Student: The target is a DUF5640 domain-containing protein from Zunongwangia, possibly just one domain of it.

Its sequence: MKKLFFCLGILLFFLTTSCNSDDGYDADPDLETRRKWLVNENEWKFSGLNFIDVNESDPAIIANLEQQLKNSLEQNVYIFNEDGTGSLIARQNRYAFNFKVSETEITLTGGIQDVWNGYDIDNGALTFFTKGESYISGKNLSYAVRLTYK

The starting 93-residue minibinder: PVGLRARRDDDGDDIEVFVVQRDDDDKVYEVLGIRPEDDGDNVDVRAVLEDDDGKYELLELTFLLDDDDDDEIVMSMPGKIILDEEQAAAAIA

Predicted starting complex, target first:
């Protein structure tokens, strides 16, 4: 786990160092622009997921995990407001949070507690990495997944 | 991390739900309530737990369970939903 996390961190570090070398203008959108895009979208609807790493090699077990995650996430909608508040709408319930956007992560606090590492906002898509655990067919699975909201 | 396991009983009439926790996680949870809803194709499960810091955690998961499925399926939330006291009571009312 630490070695895989370190390798992922090195990859992300190399990407960020190539793009983020100065205090001033970066090659990609600055933080204010990324935050503005996050807020200007009315609703961010769950669109899909891709596994980055799973401690399982049986494709049937991985497909089962993917389907269960999709079923659990499929109705999720995120809303981000200019004042730093936001909402998750899940299964017709609304959960309030506050958020902060940094160069490397989006942090949610309050009713939603999460940290979205390696986020990207581009062309109407919000993506980020998260980790999770599941138990499928008597096996303890751990995974890293990229989630996509549009 | 804490998750849920759901399955149909042997007769297929009832949904059994279990709270599952990793062996290396020593956090203590109290189950305040579990509400399964079976619509024939999907089983939606809402559970409220209180952790040992006094926080109310909501697990809300959907399971695809066949009538004859012997496989155990366990899911956890990718992130955390933390409820206040009023929300926790309402979620399991």
């Amino acid at each position: 786990m630490k070695k895989l996390f370190f390798c992922l961190g090195i990859l992300l570090f190399f990407l960020t160092t190539s793009c983020n070398s100065d205090d001033g203008y970066d090659a990609d959108p600055d933080l204010e622009t990324r935050r503005k895009w996050l807020v200007n979208e009315n609703e961010w609807k769950f669109s899909g997921l891709n596994f980055i790493d799973v401690n399982e090699s049986d494709p049937a077990i991985i497909a089962n995990l993917e389907q269960q995650l999709k079923n659990s996430l499929e109705q999720n909608v995120y809303i981000f407001n200019e004042d730093g508040t936001g909402s998750l709408i899940a299964r017709q319930n609304r959960y309030a949070f506050n958020f902060k956007v940094s160069e490397t992560e989006i942090t949610l606090t309050g009713g939603i507690q999460d940290v979205w590492n390696g986020y990207d906002i581009d062309n109407g898509a919000l993506t980020f990495f998260t980790k999770g655990e599941s138990y499928i067919s008597g096996k303890n699975l751990s995974y890293a997944v990229r989630l996509t909201y549009k | 991390p804490v998750g849920l396991r759901a399955r149909r009983d042997d007769d297929g009439d009832d949904i059994e739900v279990f709270v599952v926790q990793r062996d290396d996680d020593d956090k203590v949870y109290e189950v305040l309530g579990i509400r399964p809803e079976d619509d024939g194709d999907n089983v939606d499960v809402r559970a409220v737990l209180e952790d040992d810091d006094g926080k109310y955690e909501l697990l809300e998961l959907t399971f695809l369970l066949d009538d004859d499925d012997d496989d155990e399926i366990v899911m956890s939330m990718p992130g955390k939903i933390i409820l206040d006291e009023e929300q926790a009571a309402a979620a399991i009312a």

Where does the binder sit?

Tutor: Across the target's helical Gln68, Leu69, Asn71 and Ser72, beside Arg91 and Tyr95, with backbone hydrogen bonds to Gly111, Gln113 and Tyr135. All structures and effects here are computed, and none is confirmed by experiment. Each trial mutates the reference, the best design so far.

Student: Does F63I+L83F strengthen the binder's hold?

Tutor: No, predicted binding gets much weaker. The binder's Phe63 only grazes the target's Gln68, while Leu83 rests on Tyr95. The variant has no reliable placement. A bulkier ring might crowd Tyr95, but either mutation could be responsible.

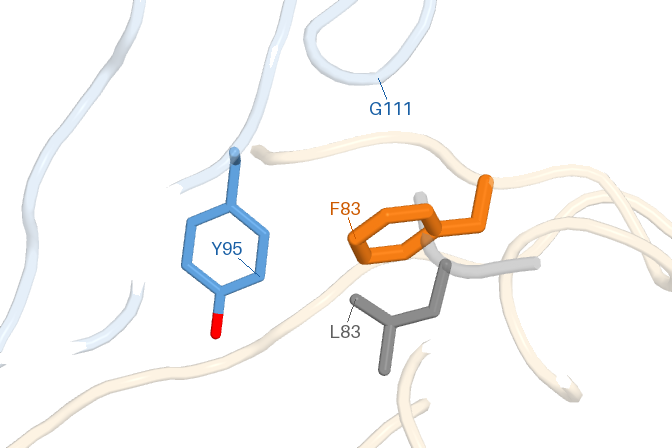
L83F near the target's Tyr95 and Gly111, with the old side chain gray, the new one orange and target residues blue. Only one of the repeated predictions is pictured each time, with dashes for its possible hydrogen bonds; the text goes by what most predictions agree on, which may be fewer bonds.

Student: Quick check on I73L+I81E: gain, loss or wash?

Tutor: A large predicted loss, with the binding mode uncertain. The binder's Ile73 brushes the target's Gln68, Tyr135 and Ile136, and Ile81 nestles against Tyr95 and Ile112. A charge plausibly suits that hydrophobic patch poorly.

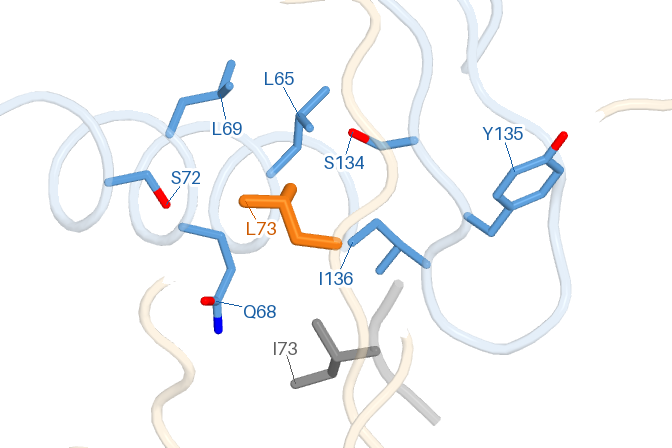
I73L, overlaid on the earlier pose, near the target's Gln68, Tyr135 and Ile136.

Student: Does L61Q+F63N compromise binding?

Tutor: Yes, predicted binding falls, and the placement is unclear. The binder's Leu61 skims the target's Ser72 and Arg91, and Phe63 is similarly marginal. Making both polar might unsettle their strand, whose Thr62 hydrogen-bonds to Ser72 and Arg91.

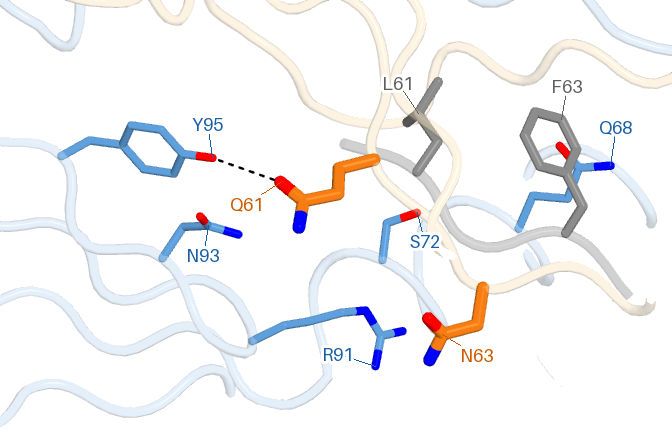
L61Q+F63N near the target's Gln68, Ser72 and Arg91.

Student: I only want variants that improve binding. Does E60A+I81V qualify?

Tutor: It doesn't; predicted binding drops sharply, without a dependable pose. The binder's Glu60 lies against the target's Arg91. Alanine gives up charge and reach there, while valine shortens the side chain facing Tyr95 and Ile112. Both could loosen the fit.

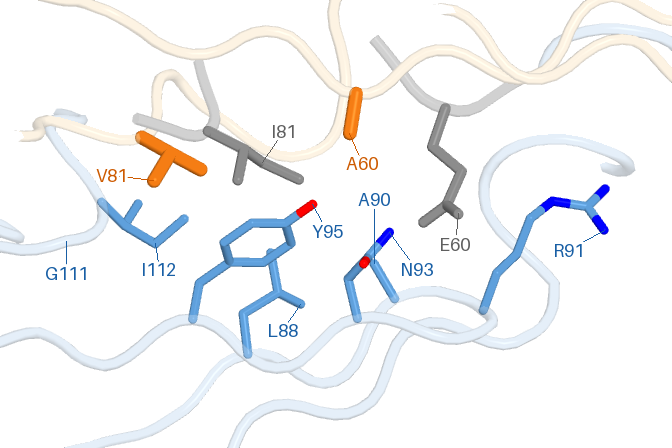
E60A+I81V near the target's Arg91, Tyr95 and Ile112.

Student: What's the verdict on R22Q+I81T?

Tutor: Very unfavourable, with much weaker predicted binding and no trustworthy arrangement. Glutamine cannot keep the salt bridge from the binder's loop residue Arg22 to the target's Glu133, and threonine brings a hydroxyl to Ile81's hydrophobic position.

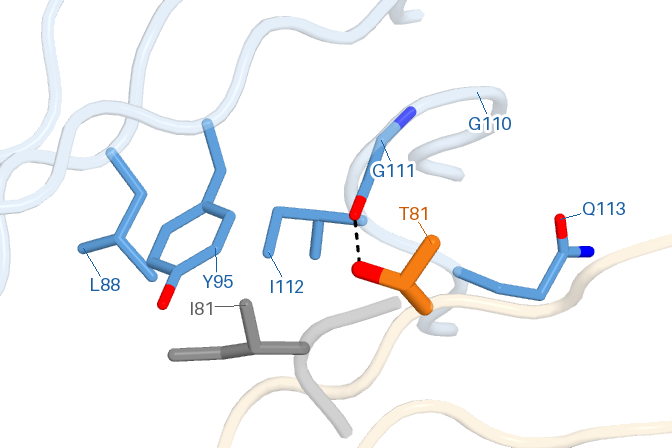
I81T near the target's Leu88, Tyr95 and Ile112.

Student: True or false: E60H+I73V strengthens binding.

Tutor: False; predicted binding gets weaker. Histidine removes the negative charge beside the target's Arg91, and valine trims the binder's lightly touching Ile73. The pose is uncertain, so their new contacts are unknown.

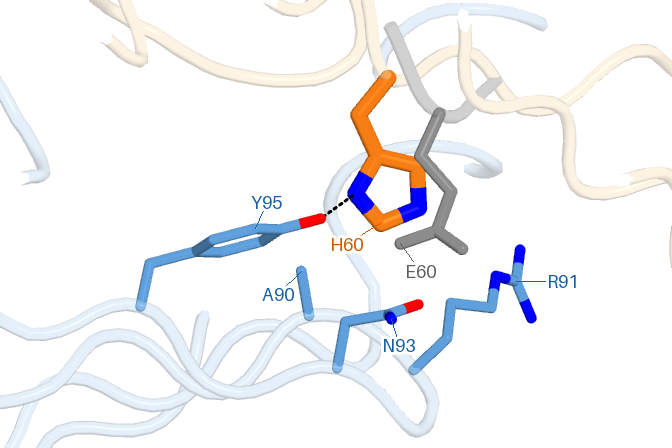
E60H near the target's Arg91 and Tyr95.

Student: Does E60I+P78M tighten the hold?

Tutor: No, it is predicted to be far weaker, with no settled placement. Isoleucine offers the target's Arg91 no charge partner. The binder's Pro78 sits lightly by the target's Leu69, Leu73 and Thr130, and methionine may relax a loop that proline stiffens.

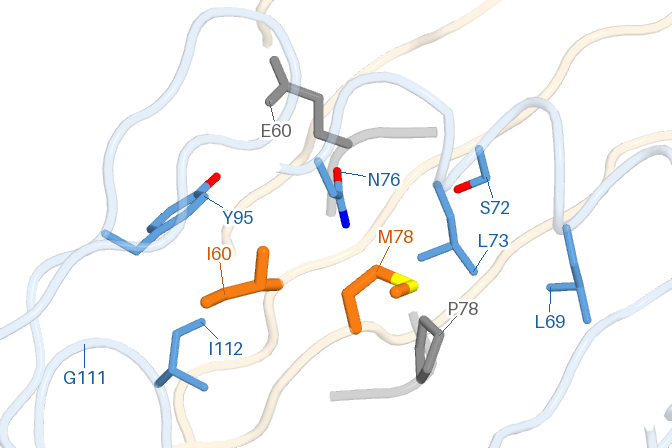
E60I+P78M near the target's Leu69, Leu73 and Tyr95.

Student: And Q21N+K80N: gain, loss or wash?

Tutor: A large predicted gain, so this becomes the reference. Binder position 21 has no lasting target contact before or after. Asn80 keeps Lys80's backbone pairing with the target's Gln113 and adds a hydrogen bond to that backbone, something a short amide does well. The pose shifts too: the binder's Arg5 meets Tyr135, Asn42 hydrogen-bonds to Asn71, and Leu64 makes a backbone hydrogen bond with Gln68. Asn80 is a plausible contributor, but isn't tested alone.

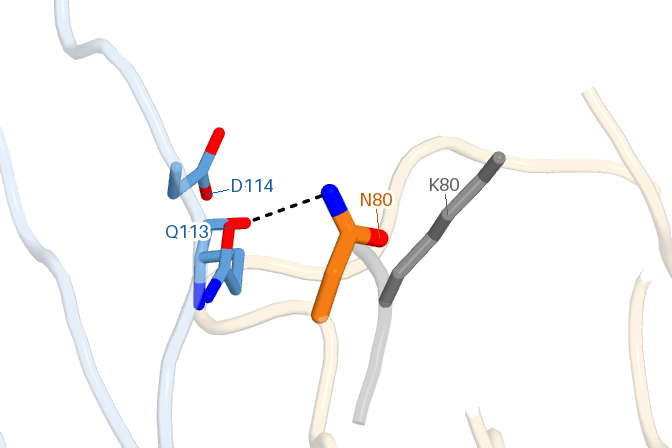
K80N near the target's Gln113 and Asp114.

Student: Does G3M+F63L compromise binding relative to that?

Tutor: No, it's a predicted improvement, and the new reference. The binder's Met3 brushes the target's Glu133 and Ser134, where glycine had no stable contact. Leu63 grazes Asn71 as well as Gln68. Such light touches explain little, so the accompanying pose shift may matter more. The binder's Glu60 gains a salt bridge to Arg91 as Asp44 loses its own, and Val74 pairs with and packs against Tyr135. The recent Arg5 and Asn42 contacts disappear.

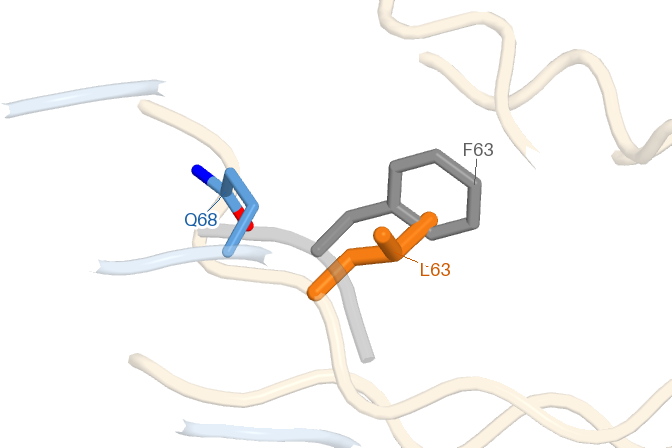
F63L near the target's Gln68.

Student: Does K55Y+P78W qualify as an improvement?

Tutor: It doesn't; predicted binding plunges, and the pose is unreliable. The binder's Lys55 hardly reaches the target's Gln113, while Pro78 now rests on Thr130. As with methionine, losing proline's rigidity may hurt, though the tyrosine could also contribute.

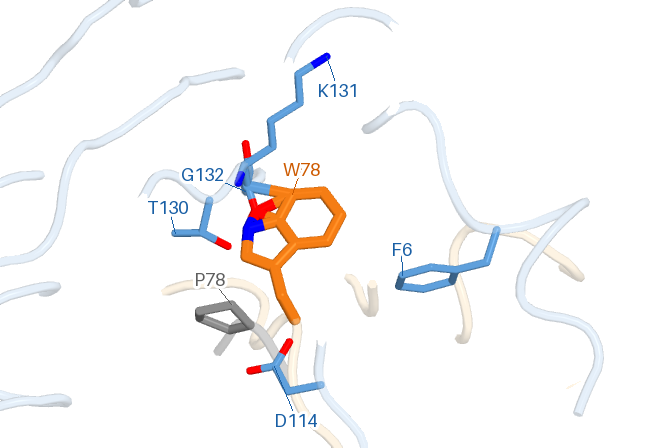
P78W near the target's Thr130, Lys131 and Gly132.

Student: What's the verdict on D38E+R46E?

Tutor: Strongly unfavourable for predicted binding. Binder position 38 stays without regular target contact, while Glu46, unlike Arg46, just reaches the target's Arg91 and Asn93. The binder's Val45 and Leu61 gain backbone hydrogen bonds with Arg91, but Glu60 loses its salt bridge and hydrogen-bonds to Tyr95. The extra acid may disturb the existing pairing.

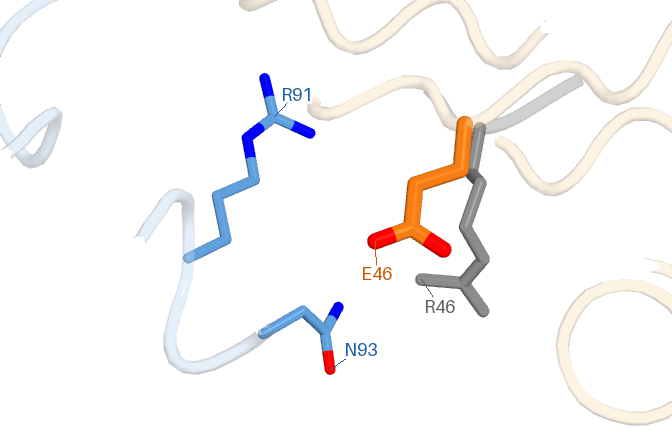
R46E near the target's Arg91 and Asn93.

Student: True or false: D71E+I82F strengthens binding.

Tutor: False; predicted binding is much weaker. Neither acid at binder position 71 holds a target contact. Phe82 still leans on the target's Gln113, but loses Ile82's packing and backbone pairing with Gly111. Isoleucine's branched shape favours strands and may support that pairing better.

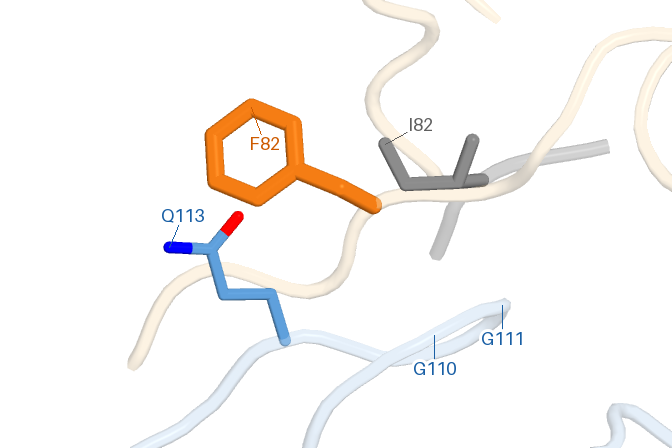
I82F near the target's Gly110, Gly111 and Gln113.

Student: Does I73N+V74S strengthen the hold?

Tutor: No, predicted binding weakens greatly. The binder's Ile73 now packs against the target's Gln68, which asparagine merely skims. Ser74 keeps the backbone bond to Tyr135 but loses valine's packing, suggesting that backbone pairing needs hydrophobic support. The pose also moves, adding some packing elsewhere but breaking the binder's Arg22 salt bridge and Leu64 hydrogen bond.

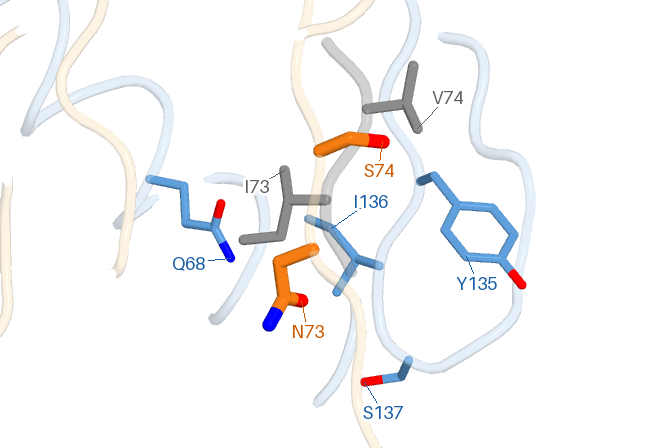
I73N+V74S near the target's Gln68, Tyr135 and Ile136.

Student: M3N+I81A: gain, loss or wash?

Tutor: A large predicted loss, with no convincing pose. The binder's Met3 is peripheral, whereas alanine removes most of the side chain covering the target's Tyr95 and Ile112. That fits the other Ile81 replacements, although each has a companion mutation.

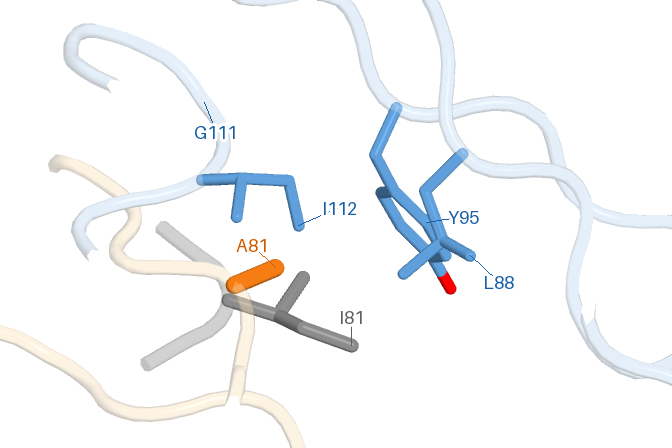
I81A near the target's Leu88, Tyr95 and Ile112.

Student: Does N42Y+E60L compromise binding?

Tutor: Yes, predicted binding declines. The binder's Tyr42 hydrogen-bonds to the target's Gln68, where Asn42 only brushed Asn71. Leu60 still lies against Arg91 but cannot form a salt bridge. The pose shifts, adding some packing while costing the binder its Arg22 salt bridge, Leu64 hydrogen bond and Met77 contact with Leu69. These losses apparently outweigh the gains.

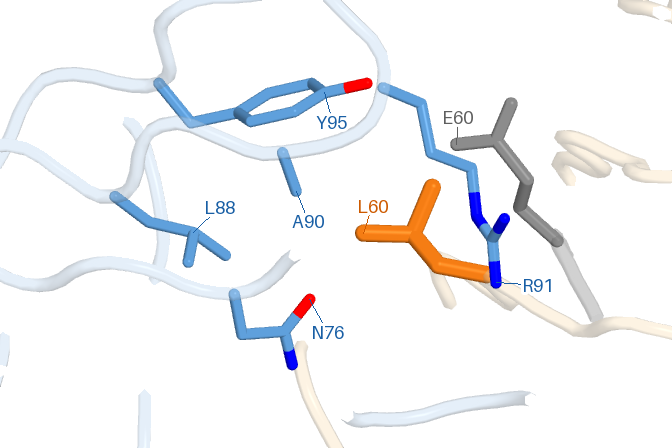
E60L near the target's Arg91 and Tyr95.

Student: Does E72Q+I73Y qualify as an improvement?

Tutor: It doesn't; predicted binding goes far down, and the placement is doubtful. The binder's Glu72 rests on the target's Tyr135, and Ile73 on Gln68. Glutamine keeps the size but drops the charge, while tyrosine changes the shape considerably. Either could disturb this stretch.

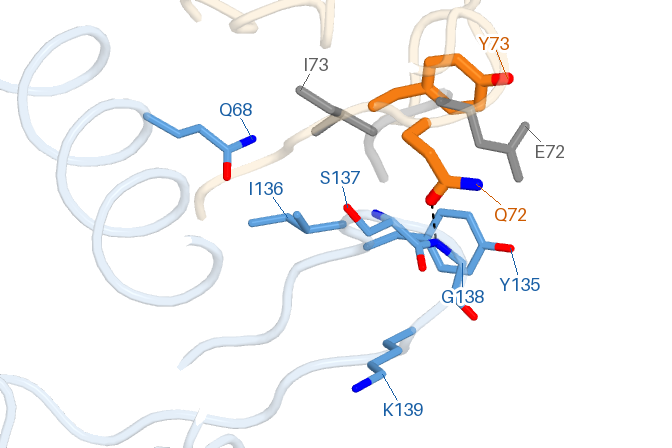
E72Q+I73Y near the target's Gln68, Tyr135 and Ile136.

Student: What's the verdict on R22H+I73M?

Tutor: Unfavourable, with far weaker predicted binding and an unresolved pose. Histidine, shorter and mostly neutral, is a poor substitute in Arg22's salt bridge to the target's Glu133. Methionine stays hydrophobic beside Gln68, but lacks isoleucine's branching.

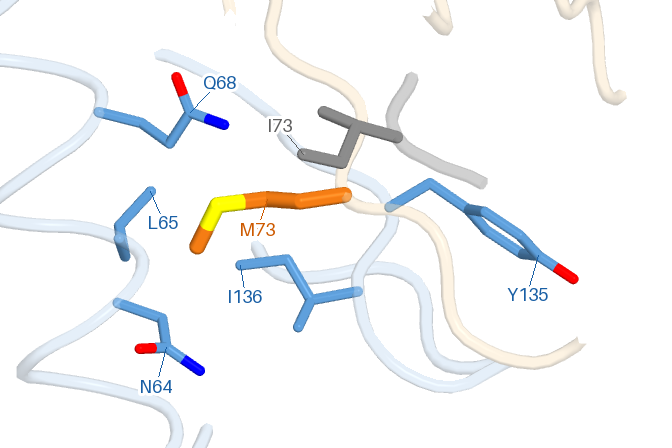
I73M near the target's Gln68, Tyr135 and Ile136.

Student: Which design is best overall?

Tutor: The one carrying G3M+Q21N+F63L+K80N, with a confidently modelled interface and far better predicted binding than the start.

Its sequence: PVMLRARRDDDGDDIEVFVVNRDDDDKVYEVLGIRPEDDGDNVDVRAVLEDDDGKYELLELTLLLDDDDDDEIVMSMPGNIILDEEQAAAAIA

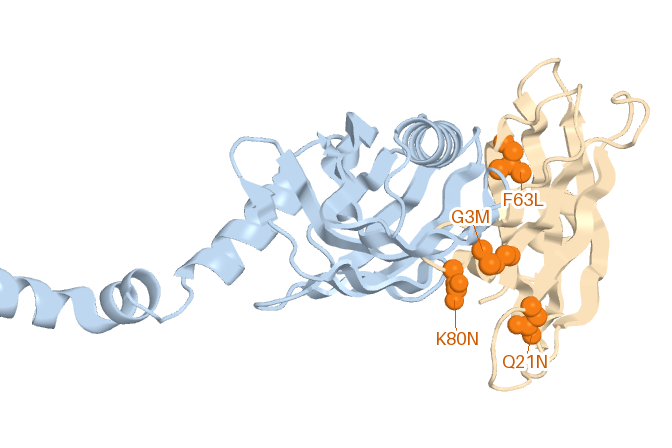
The final complex, with the target pale blue, the binder pale orange and side chains that differ from the start as orange spheres.

Student: So what does this target want from a binder?

Tutor: The predictions favour backbone pairing supported by hydrophobic packing. The binder's Val74, Asn80 and Ile82 pair with the target's Tyr135, Gln113 and Gly111, respectively. Binder residues Leu58, Ile81 and Leu83 cover Tyr95, while Ile73, Met75 and Met77 lie along the target's helix. The binder's Thr62 hydrogen-bonds to Ser72 and Arg91, and its Glu60 and Arg22 supply opposite charges to Arg91 and Glu133.

In the binder, they favour keeping those charges, branched hydrophobic side chains at 73, 74, 81 and 82, proline at 78, asparagine at 80 and leucine at 63. They argue against shrinking position 81 or making it polar, putting aromatics at 73, 78, 82 or 83, and adding an acid at 46. Since every trial pairs two mutations, each single-position preference remains an inference.